Antibody substitutions against a Bacillales adhesin

Target, an adhesin from Bacillales (residues carry no prefix): MQITGQAKQQLEELFKQNHASGVRVAFAGMGCCSPKIGLSLDEPEEDDVIDVVNGIRVAIENRVVPQTVQVTLDYQTTPTESGFVLRGSSSCC

Starting antibody Fv (heavy chain H:, light chain L:, each numbered sequentially): VH: QVQLVQSGAEVKKPGASVKVSCKAFGYTFTVYFMHWVRQAPGQGLEWVGWIKPYDGDTNYAQKFQGRVTMTRDTSISTAYMELSRLRSDDTAVYYCARGSLFGLRFDIWGQGTMVTVSS VL: DIQMTQSPSSVSASVGDRVTIACRASESIEKYLNWYQQRPGKAPQLLIYAADKLESGVPSRFSGSGSGTDFTLTINSLQPEDFATYYCQQSYSEEWTFGGGTKLEIK

Structure prediction before any mutation:
Amino acid sequence: MQITGQAKQQLEELFKQNHASGVRVAFAGMGCCSPKIGLSLDEPEEDDVIDVVNGIRVAIENRVVPQTVQVTLDYQTTPTESGFVLRGSSSCC
Amino acid sequence: QVQLVQSGAEVKKPGASVKVSCKAFGYTFTVYFMHWVRQAPGQGLEWVGWIKPYDGDTNYAQKFQGRVTMTRDTSISTAYMELSRLRSDDTAVYYCARGSLFGLRFDIWGQGTMVTVSS
Amino acid sequence: DIQMTQSPSSVSASVGDRVTIACRASESIEKYLNWYQQRPGKAPQLLIYAADKLESGVPSRFSGSGSGTDFTLTINSLQPEDFATYYCQQSYSEEWTFGGGTKLEIK
Repeated sequence: MQITGQAKQQLEELFKQNHASGVRVAFAGMGCCSPKIGLSLDEPEEDDVIDVVNGIRVAIENRVVPQTVQVTLDYQTTPTESGFVLRGSSSCC
Repeated sequence: QVQLVQSGAEVKKPGASVKVSCKAFGYTFTVYFMHWVRQAPGQGLEWVGWIKPYDGDTNYAQKFQGRVTMTRDTSISTAYMELSRLRSDDTAVYYCARGSLFGLRFDIWGQGTMVTVSS
Repeated sequence: DIQMTQSPSSVSASVGDRVTIACRASESIEKYLNWYQQRPGKAPQLLIYAADKLESGVPSRFSGSGSGTDFTLTINSLQPEDFATYYCQQSYSEEWTFGGGTKLEIK
């Protein structure tokens, strides 16, 4: 899993606002043949895989570790909207 | 301090539309899914759909496809649900509920908006 | 869609009782089941997520168990504030579906 510089900057601001110390990557429902992943500011769970990516602590729910391998967390800003984006997730459909 | 505040009760005639608002306070609106769930009087909970506030993407329950539209205004941290071609069985309390960052559980709920559809 | 069936639809109990509520999924949802409490005239409130994990601030008399298709919510020592309706909800696959509810009434 990768985290861009833009995403890092926005995450650090979120951590201040929410008194959080990292992100958790977790199961977000079944996609077409594979699990989807989601992000939260939740604390790590007992069985999570803990990693540090671009200076950000990342707790990955064990169930979704394979889905995170080629994923990049980015932050997208346009004149009308902005937000986090997950790029490069695998798909079987 | 984290809370969702919904617009007030509405009374509508069959065939009209209703638009319910849900304003978020105390957290970053764009990083959580917003769900809509309704409850007819004396009945259970029914999921209507979700919106991703950061890009406006939506997913609606099949029952509501073609009649529901979910939108948001990120500048005022507000989500909207519009239901068209109302019928009497759309009478319900409509809740907005925050999902975790990509929506596994509904941890914060609005107070509900009663929508009454009567002829 | 994954159908969620709750039983019983209602139960009468006294303060101090142990109450067990069942929820059954039409297909495996692994551990991705949530429980909500709805007191009369109030919005639902999350109690339990991931089948057995207590949401922050929820009293320890509430517990959840199960995996696959069969799940249970247990209240070990019923308090007056626990008279409410309880809903299960699967978080495994869209569309997110709820059980029909179990109304817990004072005896």

All structures and binding outcomes here are computed predictions, not measurements.

1. L:Y32 rests against the target's F27 and R63 and hydrogen-bonds to E61. Does L:Y32I improve the fit? Prediction: No, modelled binding worsens, and the start remains the running best. No reliable pose emerges, but isoleucine lacks the ring and hydroxyl that probably support those contacts.

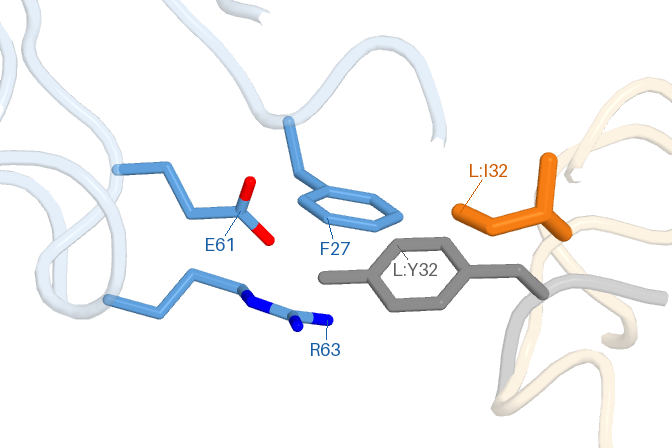
L:Y32I near F27, E61 and R63, with the old side chain gray, the new one orange and target residues blue. These views use one predicted model apiece and draw its polar contacts as dashes; the discussion ignores those that don't recur across predictions.

2. H:Y54 lies against S82 and G83. Is H:Y54G bad news for binding? Prediction: No, predicted binding rises sharply, making this the running best. H:G54 forms a backbone hydrogen bond with S82, and H:F102 reaches F84, though the H:R72 salt bridge to E81 disappears. Removing the ring probably lets the backbones meet.

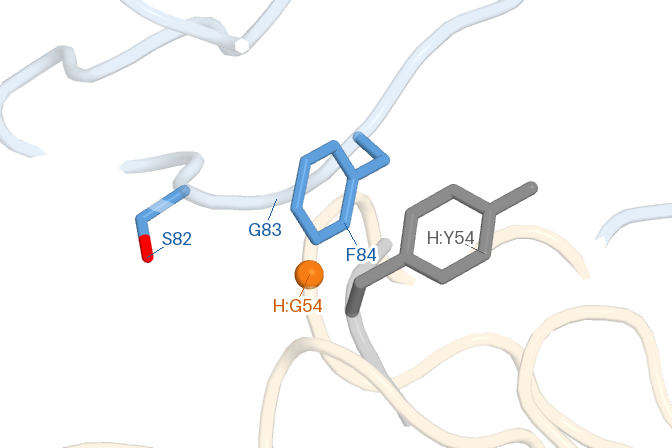
H:Y54G beside the target's S82, G83 and F84.

3. H:V31 touches F84. True or false: H:V31Y boosts affinity? Prediction: True, computed affinity goes up, and the substitution is kept. Tyrosine contacts Q10, L14, Y75 and F84 and hydrogen-bonds to Q10, apparently filling space between helix and strands that valine cannot span.

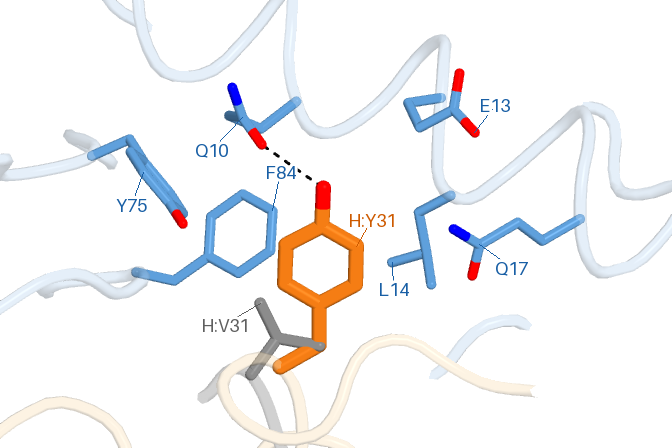
H:V31Y among the target's Q10, L14, Y75 and F84.

4. H:D55 sits against E81. Does H:D55N tighten or loosen binding? Prediction: Binding is expected to loosen greatly, so the running best stands. The complex cannot be placed reliably, and the old contact does not explain why removing a negative charge beside glutamate should hurt.

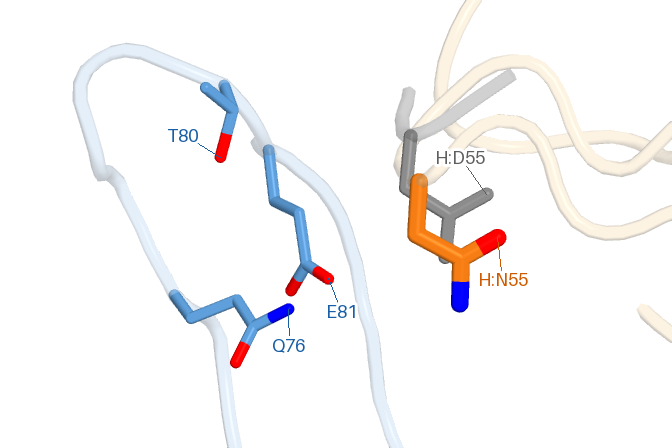
H:D55N near the target's Q76, T80 and E81.

5. H:Y32 touches L14, while H:F102 contacts G38, L39, F84 and L86. Do H:Y32A and H:F102L together improve complementarity? Prediction: No, modelled binding is far weaker, with no dependable pose, and the pair is dropped. Lost aromatic packing may matter, but neither substitution can be singled out.

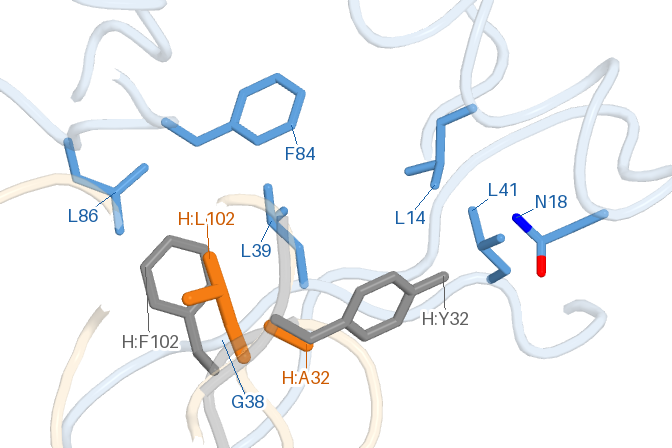
H:Y32A and H:F102L near the target's L14, L39, F84 and L86.

6. Is H:F102D bad news, given that it removes the ring lying on G38, L39, F84 and L86? Prediction: No, predicted binding rises, and this becomes the running best. H:D102 forms a backbone hydrogen bond with L39 and touches S40, although it nears the like-charged D42. H:T30 gains a hydrogen bond to Y75, as does H:Y31 to the Q10 backbone. Salt bridges from H:R105 to D42 and L:K31 to E61 vanish, along with L:K31's unfavorable closeness to R24. The benefit may come from this wider resettling.

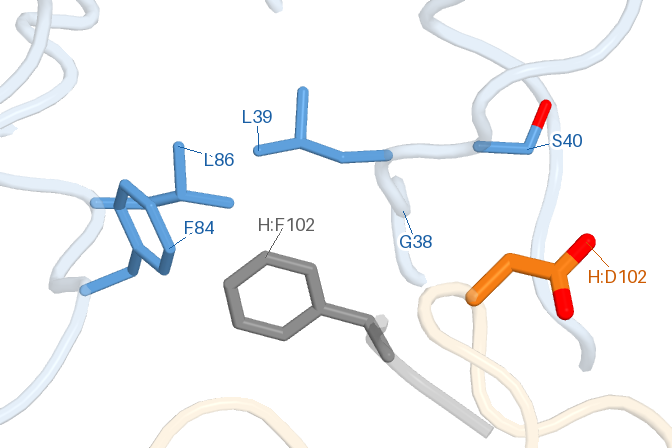
H:F102D beside the target's G38, L39, S40, F84 and L86.

7. H:D102 bonds to L39's backbone and touches S40, near D42. True or false: H:D102L raises affinity? Prediction: False; computed affinity falls steeply, and aspartate stays. Leucine keeps the backbone bond and contacts G38, L39 and L86, and H:R105 pairs with D42 again. However, H:Y31 loses its bond to the Q10 backbone and L:K53 its salt bridge to E45, suggesting that local packing comes at a cost elsewhere.

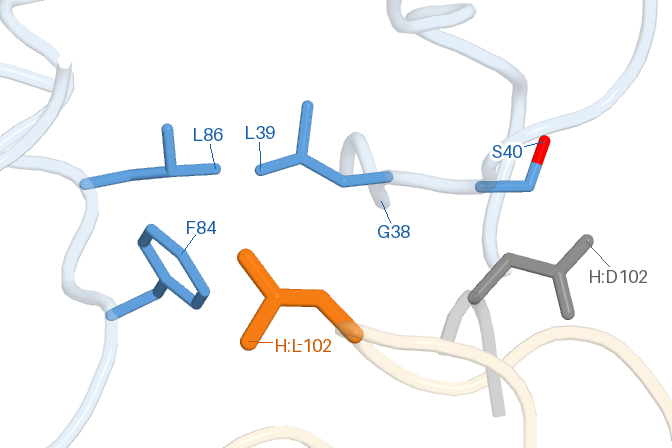
H:D102L beside the target's G38, L39, S40 and L86.

8. H:F106 makes no lasting target contact. With H:F106L, is binding tightened or loosened? Prediction: Seemingly neither, so the running best is unchanged. Leucine also lacks steady contact, which probably explains the indifference. Elsewhere, L:E94 trades its K36 salt bridge for a hydrogen bond to C32's backbone.

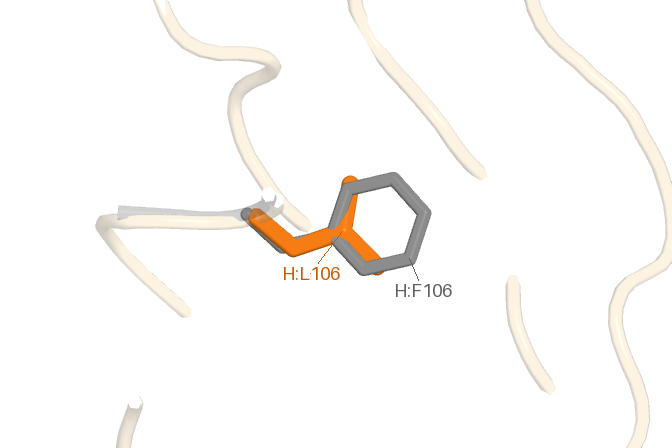
H:F106L, with no target residue close enough to show.

9. H:D102G removes the side chain that touches S40, at a position backbone-bonded to L39. Does it improve the fit? Prediction: No, modelled binding worsens greatly, and glycine is not kept. The L39 bond survives, the S40 contact goes, and H:R105 regains D42. Aspartate's side chain seems to be worth more than relief from its repulsion with D42.

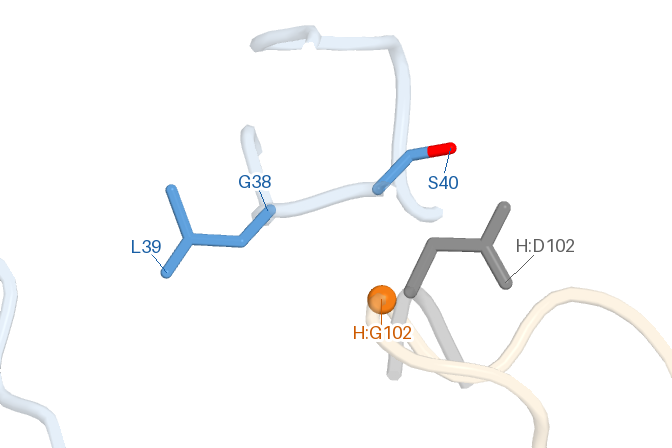
H:D102G beside the target's G38, L39 and S40.

10. H:L101 nestles among L14, L39, S40 and L41, and L:Y32 touches F27. Are H:L101W and L:Y32R together bad news? Prediction: Yes, predicted binding suffers badly, and neither is kept. No trustworthy pose results. Tryptophan may crowd its site or arginine may suit F27 poorly; this design cannot separate the two.

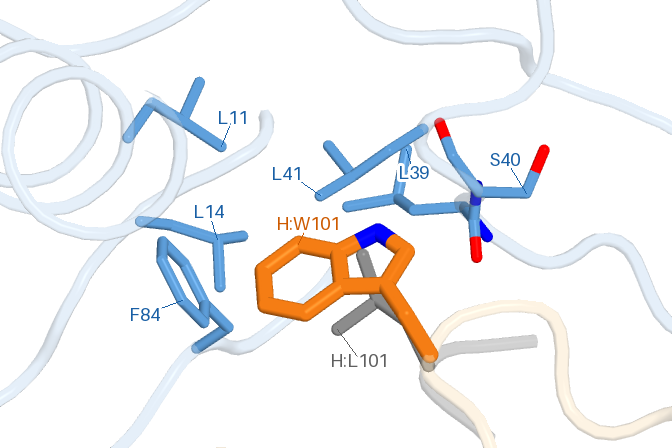
H:L101W laid onto the earlier design's pose, near the target's L14, L39, S40 and L41.

11. H:Y31 hydrogen-bonds to Q10 and contacts L14, Y75 and F84, while H:D102 engages L39 and S40. True or false: H:Y31N with H:D102L boosts affinity? Prediction: False; expected affinity drops sharply, and the running best stands. Asparagine bonds to Y75 and touches F84 but gives up Q10 and L14, and H:T28 loses its bond to Q17. Leucine packs as in design 7, where it alone is very costly, so asparagine's share is unclear.

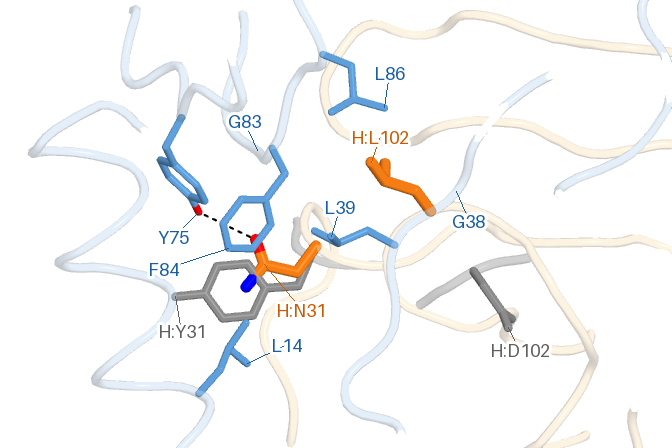
H:Y31N and H:D102L near the target's L14, L39, Y75 and F84.

12. H:L101 contacts L14, L39, S40 and L41. Does H:L101Y tighten or loosen binding? Prediction: Modelled binding is much looser, so leucine stays. The pose is uncertain, but tyrosine may be too bulky or polar for this leucine-lined patch.

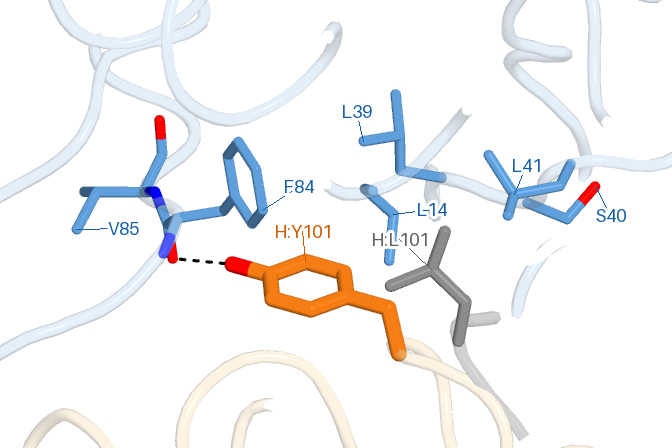
H:L101Y among the target's L14, L39, S40 and L41.

13. L:K53 forms a salt bridge with E45. Does L:K53Y improve complementarity? Prediction: No, computed binding is far worse, and lysine is retained. Without a reliable pose, new contacts are unknown, though losing the charge pair is a plausible cause.

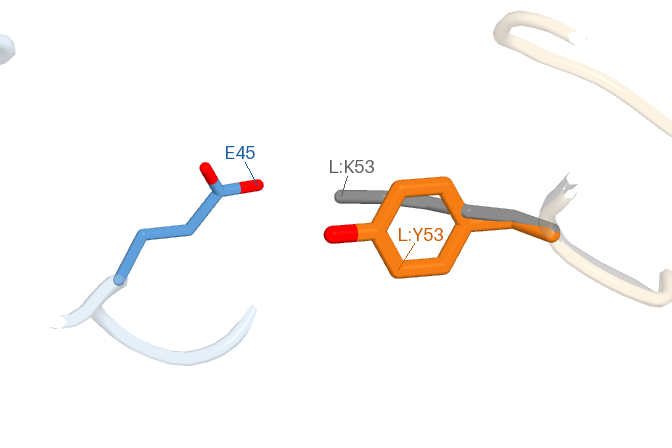
L:K53Y laid onto the earlier design's pose, beside the target's E45.

14. H:G54 bonds backbone to backbone with S82. Is H:G54Y bad news? Prediction: Yes, predicted binding suffers greatly, so glycine stays. Tyrosine touches G83 but loses the S82 bond. H:T30 switches from Y75 to S82, H:Y31 releases the Q10 backbone, and H:L101 leaves L14. The ring probably props the surfaces apart.

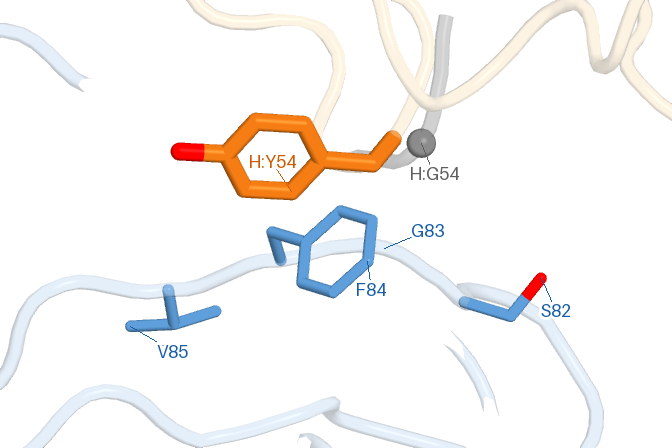
H:G54Y beside the target's S82, G83, F84 and V85.

15. H:Y31 hydrogen-bonds to Q10's side chain and backbone and rests on Q10, L14, Y75 and F84. True or false: H:Y31F raises affinity? Prediction: False; modelled affinity goes down, and tyrosine stays. Phenylalanine preserves the packing but loses the hydrogen bonds, which suggests the hydroxyl contributes.

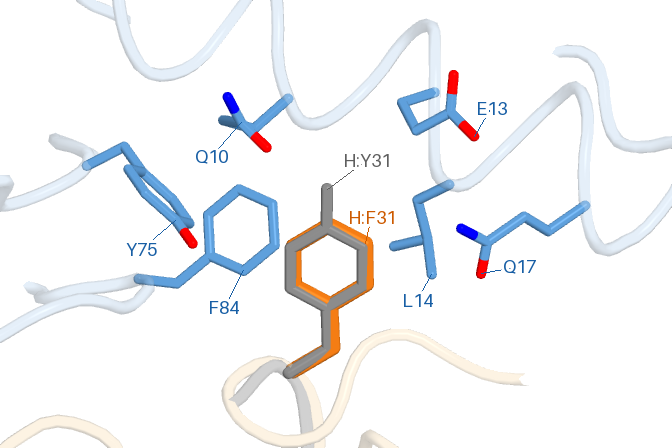
H:Y31F among the target's Q10, L14, Y75 and F84.

16. H:F33 has no persistent target contact, and H:D55 touches E81. With H:F33G and H:D55N, is binding tightened or loosened? Prediction: Tightened, by the look of the model, and both join the running best. H:G33 makes no steady contact and H:N55 still touches E81, so contacts do not explain the gain. H:D55N alone fares badly in design 4; either H:F33G or the intervening H:F102D may change its effect.

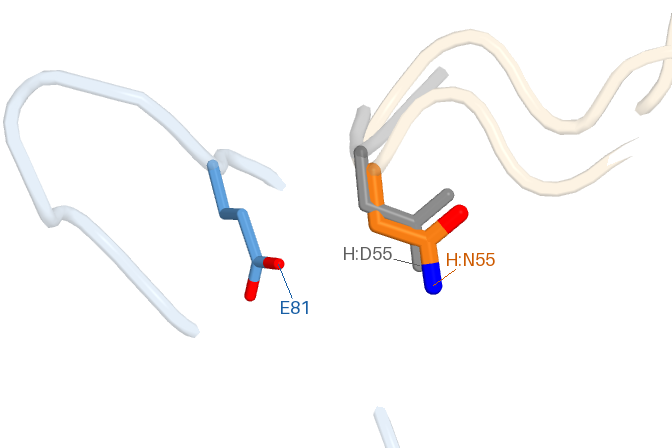
H:D55N beside the target's E81.

The best overall is design 16, predicted to bind far better than the start, with a confidently modelled interface. It carries H:V31Y, H:F33G, H:Y54G, H:D55N and H:F102D.

Final sequence: VH: QVQLVQSGAEVKKPGASVKVSCKAFGYTFTYYGMHWVRQAPGQGLEWVGWIKPGNGDTNYAQKFQGRVTMTRDTSISTAYMELSRLRSDDTAVYYCARGSLDGLRFDIWGQGTMVTVSS VL: DIQMTQSPSSVSASVGDRVTIACRASESIEKYLNWYQQRPGKAPQLLIYAADKLESGVPSRFSGSGSGTDFTLTINSLQPEDFATYYCQQSYSEEWTFGGGTKLEIK

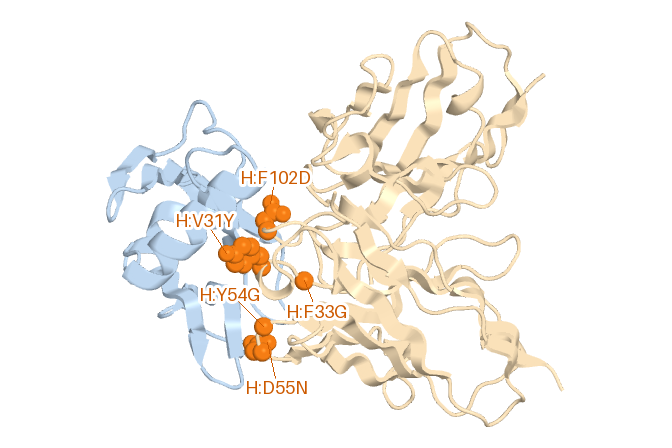
The final complex, with the target pale blue, the binder pale orange and side chains that differ from the start as orange spheres.

What does this target want from a binder? The predictions favor tyrosine at H:31, its ring against L14, Y75 and F84 and its hydroxyl bonded to Q10. They favor glycine at H:54 for a close approach to S82, leucine at H:101 for the patch of L14, L39 and L41, and aspartate at H:102 beside S40, despite nearby D42. H:G33 and H:N55 are supported only as a pair.

On the light chain, they favor L:Y32 against F27 and a positive L:K53 opposite E45. Contacts from L:Y92 to F27 and M30, L:E30 to R63, L:E94 to K36, H:T28 to Q17, H:T30 to Y75 and H:L104 to A28 round out the interface, though no substitution tests them.

The predictions argue against tyrosine at H:54 or H:101, phenylalanine, leucine or glycine at H:102, and removing the H:Y31 hydroxyl, the L:Y32 ring or the L:K53 charge.